# Side-chain chemistry of a minibinder against platypus galectin

A site built largely from β-strands poses a particular chemical problem. Backbone hydrogen bonds can align a partner, but almost any sequence can offer them, so the side chains must also suit the surrounding mixture of nonpolar and charged groups. Here the site belongs to a galectin from *Ornithorhynchus anatinus*, and the partner is a 90-residue minibinder.

Target sequence: MVLTIQGIPSCTNGWFRLDLLCGDNPNADIAFHFNPRLDAQHTVVMNSQVRGRWLHEIRTPCLPFQGGQPFHLSIKVEENCFKVFVDHREFWSFDHRLDVEEVKALEVSGAVTLCSVCT

Starting binder: DTSKFLLPQEGSLKLTFLDEGRYKIEIDTLFDGDRFRFRVDDLHVKDDDEKVIERKVRSDGGRAVRFRMKAKNDSENNRLTLTARATSLD

Backbone model:
């Protein structure tokens, strides 16, 4: 599975997020939480959530998103990880913590102009 | 007076995979200071099919738009592509 998102961050001091959810219910586990923070933190936060509890947080050394700049985000589901590409360049590999076969939904939210979603 | 975005400024899009070729789509978006909600509970797209879903939706502030979402299925690559367009009716 390759997920592709095209959008434009609509903030210069805010955030948006992408979640891969293990259900359609409000308390569904989050297999992969991908959260670009364009505020002073200037990082991408990634995590997983199990029964409402966040696991080990990953923060990236750089932020490949800029307010007002169009981006191309791809997430390729590989055997052992989610491989993330931003603007067609490899950005991060996030090792699977939850069973990827349990992913039932995708949610994109926050301060982002969303142009297209491709699964 | 149109917008070519699934989320024109900010908001949320949730795509639920119900079954092969069947999807639930929920959109809640801010546009020009007003909030619009749009949902499709069971979208069925098969083979190399293309579906256009058009709805008249009213914002919390009473503005009306025609929301037109295009869902295109590429069965060879097993990919669904979503795009959208909104047109003011006021």
């Amino acid at each position: 599975m390759v997920l592709t998102i095209q959008g434009i961050p609509s903030c210069t001091n805010g955030w948006f997020r992408l979640d891969l959810l293990c259900g359609d219910n409000p308390n569904a586990d989050i297999a992969f939480h991908f959260n670009p923070r364009l505020d002073a933190q200037h990082t991408v936060v990634m995590n997983s959530q199990v029964r409402g509890r966040w696991l080990h947080e990953i923060r990236t050394p750089c932020l490949p998103f800029q307010g007002g700049q169009p981006f191309h985000l791809s997430i390729k589901v590989e055997e052992n990880c989610f491989k993330v590409f931003v603007d067609h360049r490899e950005f991060w590999s996030f090792d699977h913590r939850l069973d990827v076969e349990e992913v039932k939904a995708l949610e994109v939210s926050g301060a982002v102009t969303l142009c297209s979603v491709c699964t | 007076d149109t917008s070519k975005f699934l989320l024109p400024q900010e908001g949320s899009l949730k795509l639920t995979f119900l079954d092969e070729g069947r999807y639930k789509i929920e959109i809640d978006t801010l546009f020009d200071g007003d909030r619009f909600r749009f949902r499709v509970d069971d979208l069925h797209v098969k083979d190399d099919d293309e579906k256009v879903i058009e709805r008249k939706v009213r914002s919390d502030g009473g503005r009306a738009v025609r929301f037109r979402m295009k869902a295109k299925n590429d069965s060879e690559n097993n990919r669904l592509t979503l795009t959208a367009r909104a047109t003011s009716l006021d």

Initially, the binder's first strand pairs with target K104 to G110, its sixth strand pairs with target V117 and T119, and its N-terminal loop lies along target L114. All structures and effects on binding are computed, not measured. Each design is compared with the working design, the best so far, which begins as the starting binder.

## 1. Positions 11 and 17

The mutations are G to D at position 11 and F to Q at position 17. Binder G11 pairs with target G110, while F17 rests against target K104, A105 and T119. Together they are expected to reduce affinity greatly. D11 pairs with target V112 instead, and Q17 keeps only a backbone bond, suggesting costs in both strand alignment and packing.

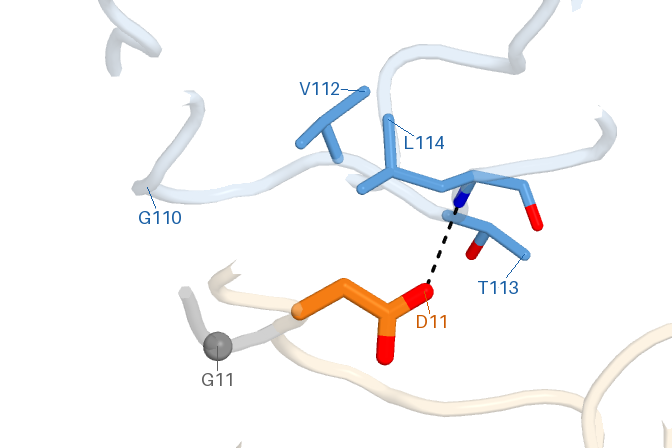
G to D at position 11 near target G110, V112 and L114, with the old residue gray, the new orange and the target blue. Each close-up shows one of several predicted models, with close polar atoms joined by dashes; the text goes by what most predictions agree on, which may be fewer bonds.

## 2. Positions 15 and 16

This design combines L to I at position 15, which pairs with target L106, and T to V at position 16, which hydrogen-bonds to target D24. It is expected to enhance affinity and becomes the working design, carrying both mutations forward. I15 reaches target V117, V16 touches target D24 without the hydrogen bond, and binder F17 gains target L106. Better nonpolar packing plausibly outweighs the lost bond.

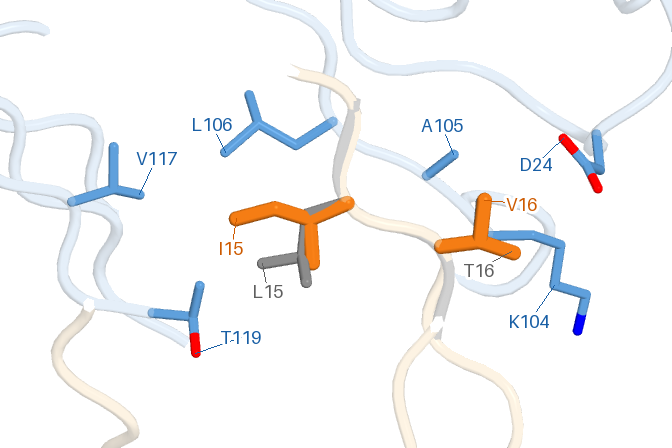
L to I at position 15 and T to V at position 16, near target D24, L106 and V117.

## 3. Positions 5, 12 and 82

F to Y at position 5 accompanies S to E at position 12 and L to F at position 82. The original residues meet target T113 to C115, S109 and V117, respectively. Reduced affinity is expected. Y5 and F82 preserve their contacts, but E12 sits beside target E107, where like charges probably repel.

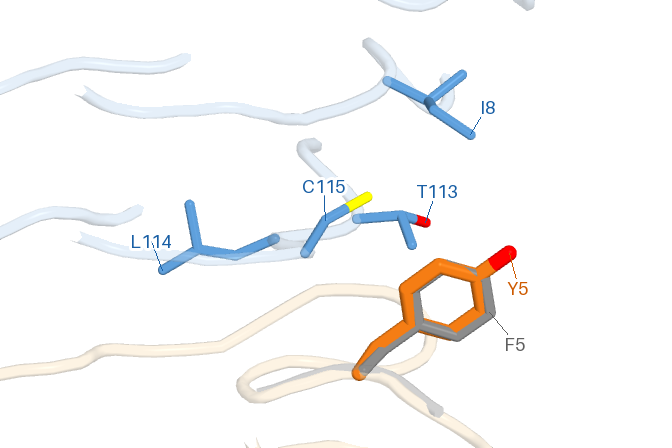
F to Y at position 5, near target T113, L114 and C115.

## 4. Positions 10 and 80

E to T at position 10 alters a residue grazing target G110 to V112, and L to F at position 80 alters one paired with target T119. The combination is expected to reduce affinity. Local contacts change little and do not explain why binder L6 loses its hold on target L114 and S116.

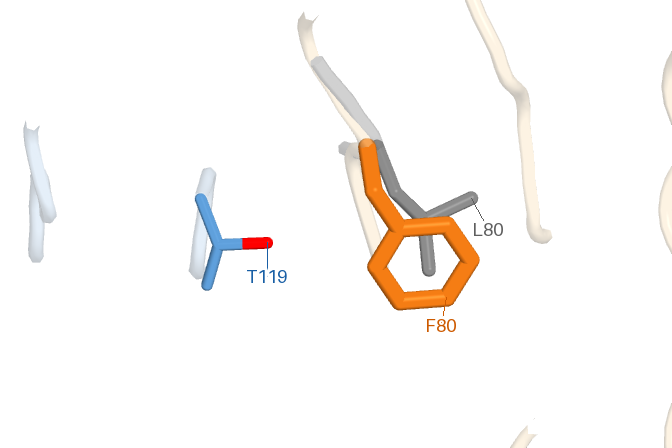
L to F at position 80, beside target T119.

## 5. Positions 5, 7 and 12

The mutations are F to L at position 5, L to F at position 7 and S to A at position 12. Binder F5 covers target T113 to C115, L7 meets target L114, and S12 meets target S109. A reduction in affinity is expected. Although F7 adds target V112, L5 packs only against target C115, so reduced coverage may contribute.

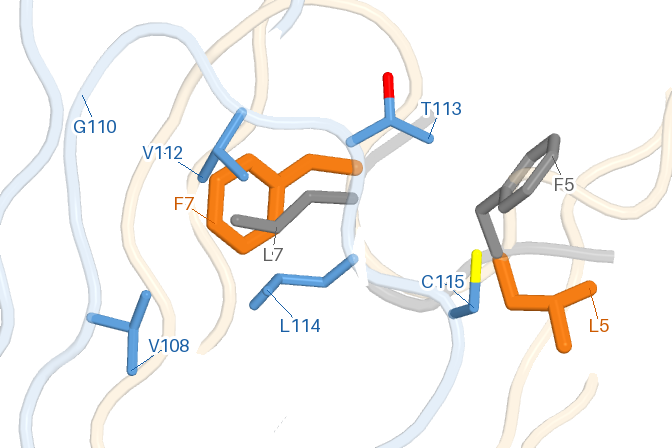
F to L at position 5 and L to F at position 7, along target V112 to C115.

## 6. Positions 9, 78 and 79

Q to S at position 9 joins N to W at position 78 and R to L at position 79. The backbone of binder Q9 bonds to target S10 and T113, N78 brushes target T119, and R79 contacts target T4 and C118. This set is expected to reduce affinity sharply. No reliable bound arrangement emerges, leaving the cause unresolved.

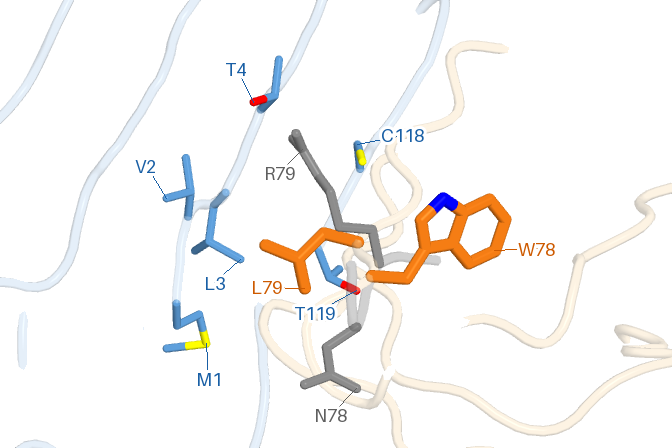
N to W at position 78 and R to L at position 79, overlaid on the earlier pose near target T4, C118 and T119.

## 7. Positions 13 and 14

L to V at position 13 shortens a side chain touching target L114 and V117, while K to Y at position 14 replaces a salt-bridge partner of target D24. Affinity is expected to fall steeply. V13 no longer reaches target V117, and Y14 makes new contacts but no salt bridge. Either loss could matter, as could lost packing by binder F5.

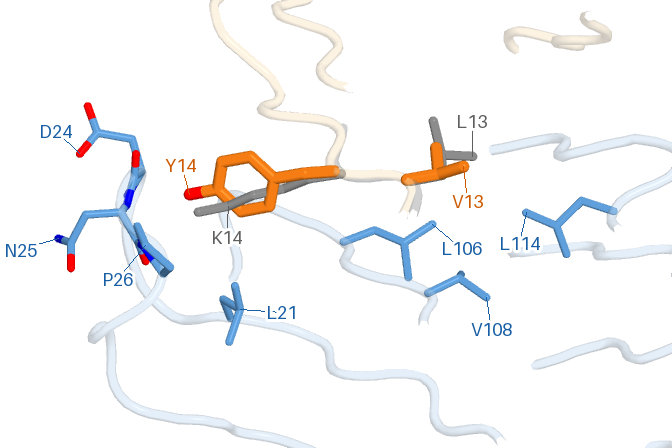
L to V at position 13 and K to Y at position 14, near target D24, V108 and L114.

## 8. Positions 29 and 79

This design carries T to H at position 29, which lacks steady target contact, and R to N at position 79, which meets target T4 and C118. Expected affinity is essentially unchanged, and the working design stays. N79 lies against target C118 and T119, suggesting that the hydrogen bond to target T4 is dispensable.

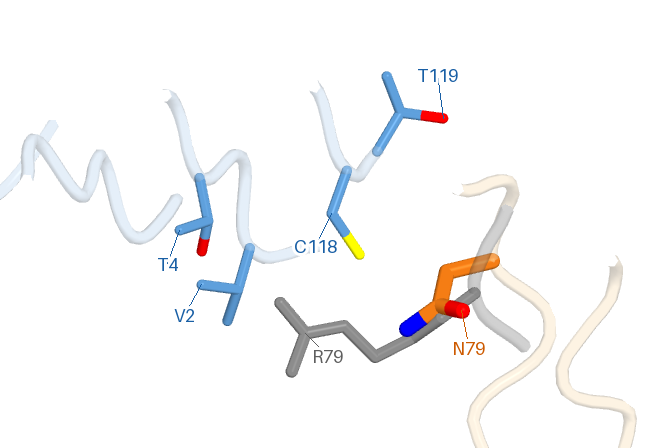
R to N at position 79, near target T4, C118 and T119.

## 9. Positions 6, 10 and 17

L to K at position 6 comes with E to D at position 10 and F to L at position 17. Binder L6 covers target L114, S116 and V117, E10 makes only glancing contact, and F17 covers target K104 to L106 and T119. These mutations are expected to reduce affinity. K6 scarcely meets the target and L17 retains only its backbone bond, pointing to lost nonpolar packing.

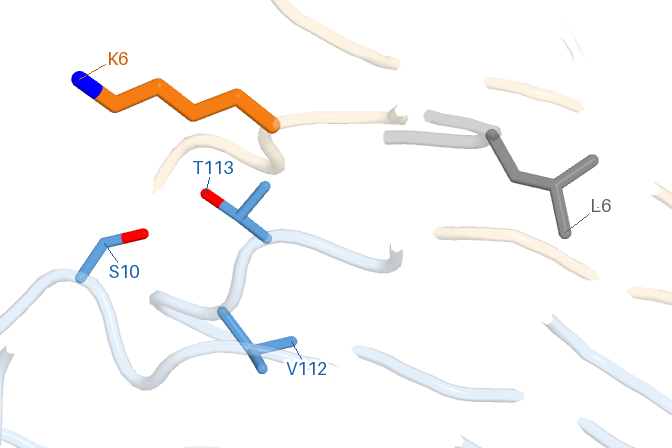
L to K at position 6 near target S10, V112 and T113, with the old binder overlaid on the new pose.

## 10. Positions 9 and 16

Q to V at position 9 changes a residue bonded to target S10 and T113, and V to W at position 16 enlarges one touching target D24. Greatly reduced affinity is expected. V9 loses both backbone bonds, and binder K14 and K24 lose their salt bridges to target D24, perhaps crowded out by the tryptophan.

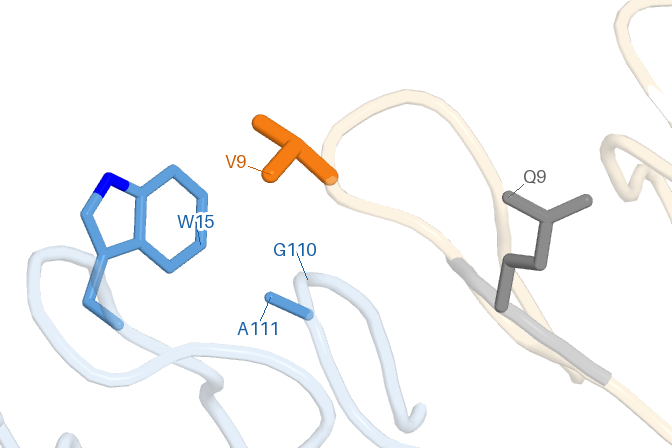
Q to V at position 9 near target G110 and A111, with the old binder overlaid on the new pose.

## 11. Positions 78 and 80

The mutations are N to G at position 78, which skims target T119, and L to Y at position 80, which pairs with it. They are expected to reduce affinity substantially. Both contacts persist, while binder L6 releases target L114. The local contacts offer no explanation.

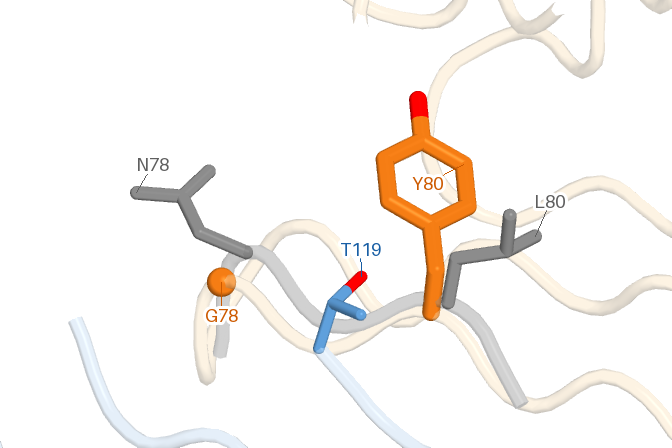
N to G at position 78 and L to Y at position 80, beside target T119.

## 12. Positions 6 and 80

L to I at position 6 accompanies L to R at position 80. The first leucine covers target L114, S116 and V117, and the second pairs with target T119. Affinity is expected to hold steady, and neither mutation is retained. I6 keeps its backbone bond and covers target L114 to S116, apparently an adequate substitute. R80 adds a bond to the backbone of target T119.

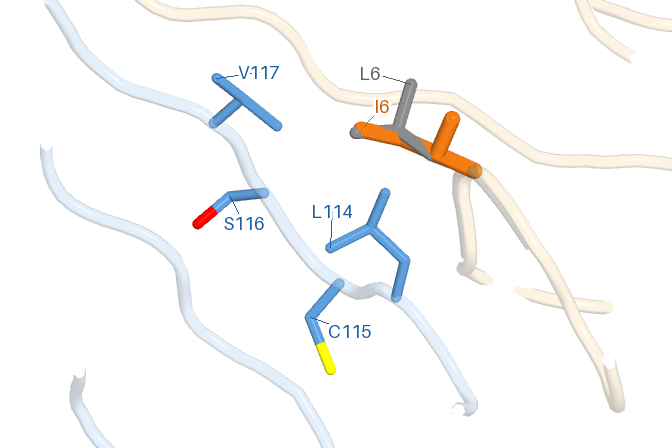
L to I at position 6, along target L114 to V117.

## 13. Positions 11 and 14

G to F at position 11 adds bulk opposite target G110, while K to M at position 14 removes a charge paired with target D24. A large reduction in affinity is expected. The binder shifts, F11 meets target L114, and binder F5 loses its packing. Both crowding and the missing salt bridge are plausible causes.

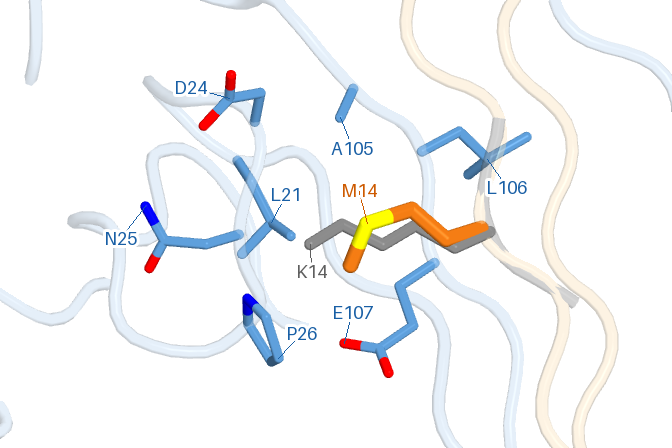
K to M at position 14, near target D24, N25 and E107.

## 14. Positions 5, 7 and 14

This design has F to Y at position 5, L to F at position 7 and K to H at position 14. Both original loop residues touch target L114, and K14 bridges to target D24. It is expected to reduce affinity. Loop contacts largely survive, but H14 bonds to target E107 instead. A mostly neutral histidine probably cannot replace the lysine's charge.

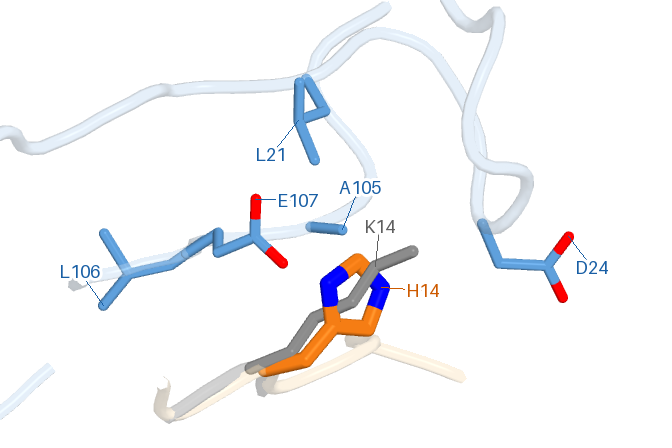
K to H at position 14, near target D24 and E107.

## 15. Positions 7 and 9

L to V at position 7 affects a contact with target L114, and Q to I at position 9 affects a residue bonded to target S10 and T113. Lower affinity is expected. V7 keeps its contacts, but I9 and binder P8 lose their backbone bonds. Branching near the backbone may distort this loop.

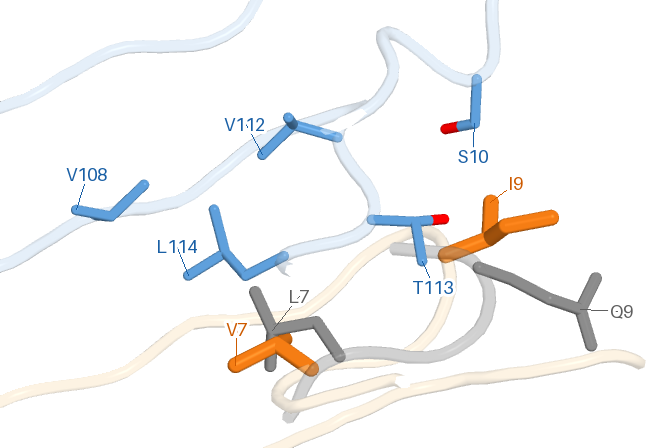
L to V at position 7 and Q to I at position 9, near target S10, T113 and L114.

## 16. Positions 5 and 13

F to V at position 5 is combined with L to N at position 13. Binder F5 covers target T113 to C115, and L13 touches target L114 and V117. The pair is expected to reduce affinity severely. V5 disengages, N13 loses target V117, and binder L6 loosens, consistent with disruption of a shared hydrophobic cluster.

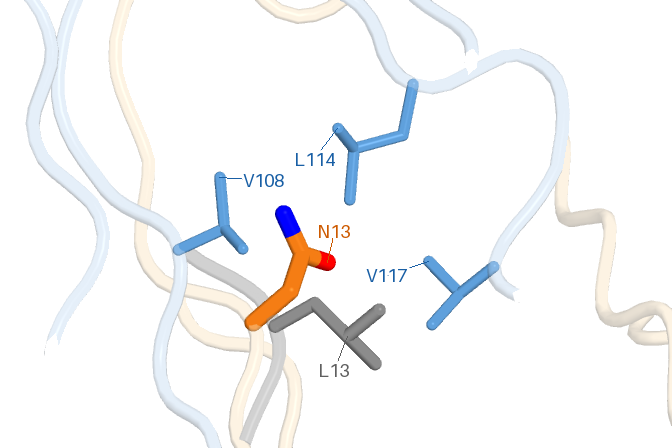
L to N at position 13, near target V108, L114 and V117.

## 17. Positions 6 and 12

The mutations are L to F at position 6, which covers target L114, S116 and V117, and S to K at position 12, which touches target S109. Affinity is expected to decline. K12 forms a salt bridge with target E107, but F6 moves to target T113 and neighboring loop contacts disappear, probably outweighing any electrostatic gain.

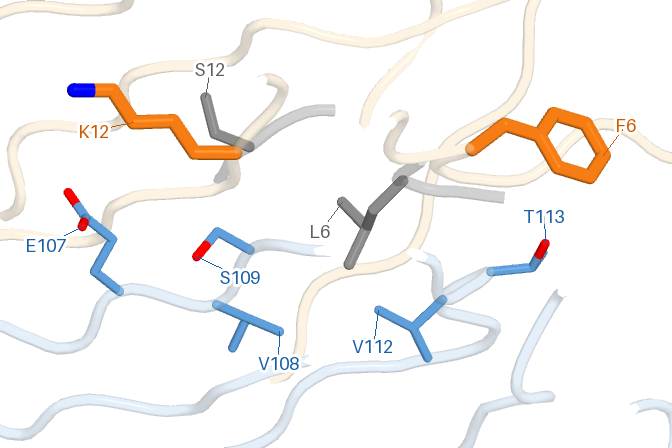
L to F at position 6 and S to K at position 12 near target E107 and T113, with the old binder overlaid on the new pose.

## 18. Positions 7, 14 and 17

L to M at position 7 joins K to W at position 14 and F to E at position 17. The original residues chiefly contact target L114, D24, and K104 to L106, respectively. The expected reduction in affinity is large. The complex cannot be placed reliably, although removing a salt bridge while charging a packing position is plausibly costly.

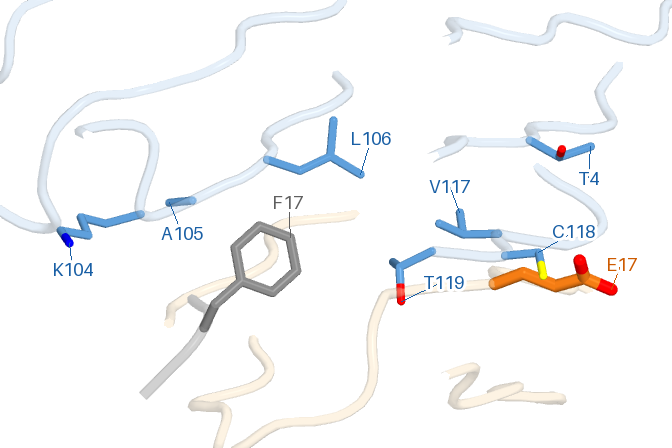
F to E at position 17, overlaid on the earlier pose near target K104, L106 and T119.

## 19. Positions 10, 12 and 73

This design combines E to T at position 10, S to R at position 12 and N to R at position 73. Binder E10 grazes target G110 to V112, S12 touches target S109, and N73 has no steady contact. It is expected to enhance affinity and becomes the working design. R12 keeps target S109 and adds a salt bridge to target E107, while T10 and R73 remain peripheral. Charge pairing is the likeliest explanation, though no design isolates it.

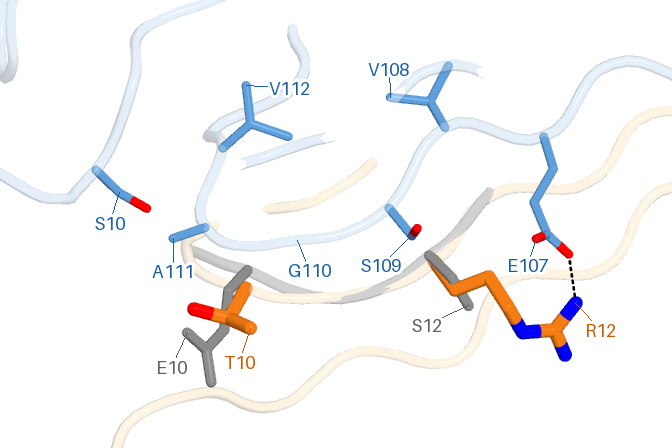
E to T at position 10 and S to R at position 12, near target E107, S109 and G110.

## What the predictions favor

The best design overall carries T10, R12, I15, V16 and R73 and is expected to enhance affinity over the starting binder.

Final sequence: DTSKFLLPQTGRLKIVFLDEGRYKIEIDTLFDGDRFRFRVDDLHVKDDDEKVIERKVRSDGGRAVRFRMKAKRDSENNRLTLTARATSLD

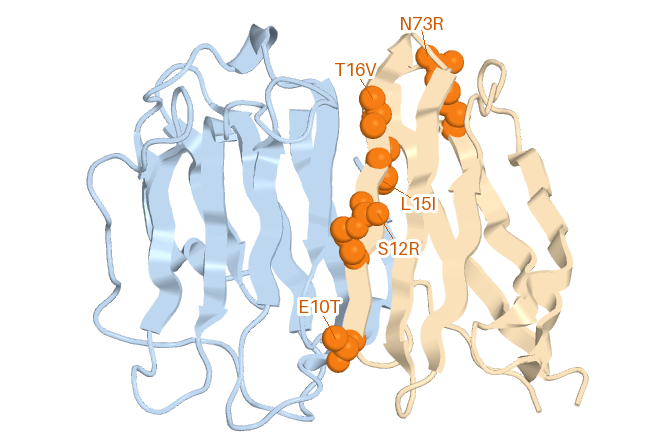
The final complex, with the target pale blue, the binder pale orange and the mutated side chains as orange spheres.

Because mutations come in groups, preferences at single positions remain inferences. The predictions favor intact backbone pairing along the binder's first and sixth strands, supported by nonpolar side chains: phenylalanine at positions 5 and 17, leucine or isoleucine at 6, leucine at 7 and 13, and isoleucine with valine at 15 and 16. They also favor positive charges facing the target's acids, with binder K14 and K24 near target D24 and binder R12 near target E107. Position 79 appears to tolerate asparagine, and position 80 arginine.

The same predictions argue for keeping glycine at binder position 11 and for avoiding β-branched residues at 9, an acid at 12, uncharged residues at 14, tryptophan at 16 and aromatic rings at 6 or 80. Above all, they favor adding complementary charge while the N-terminal loop stays seated around target L114.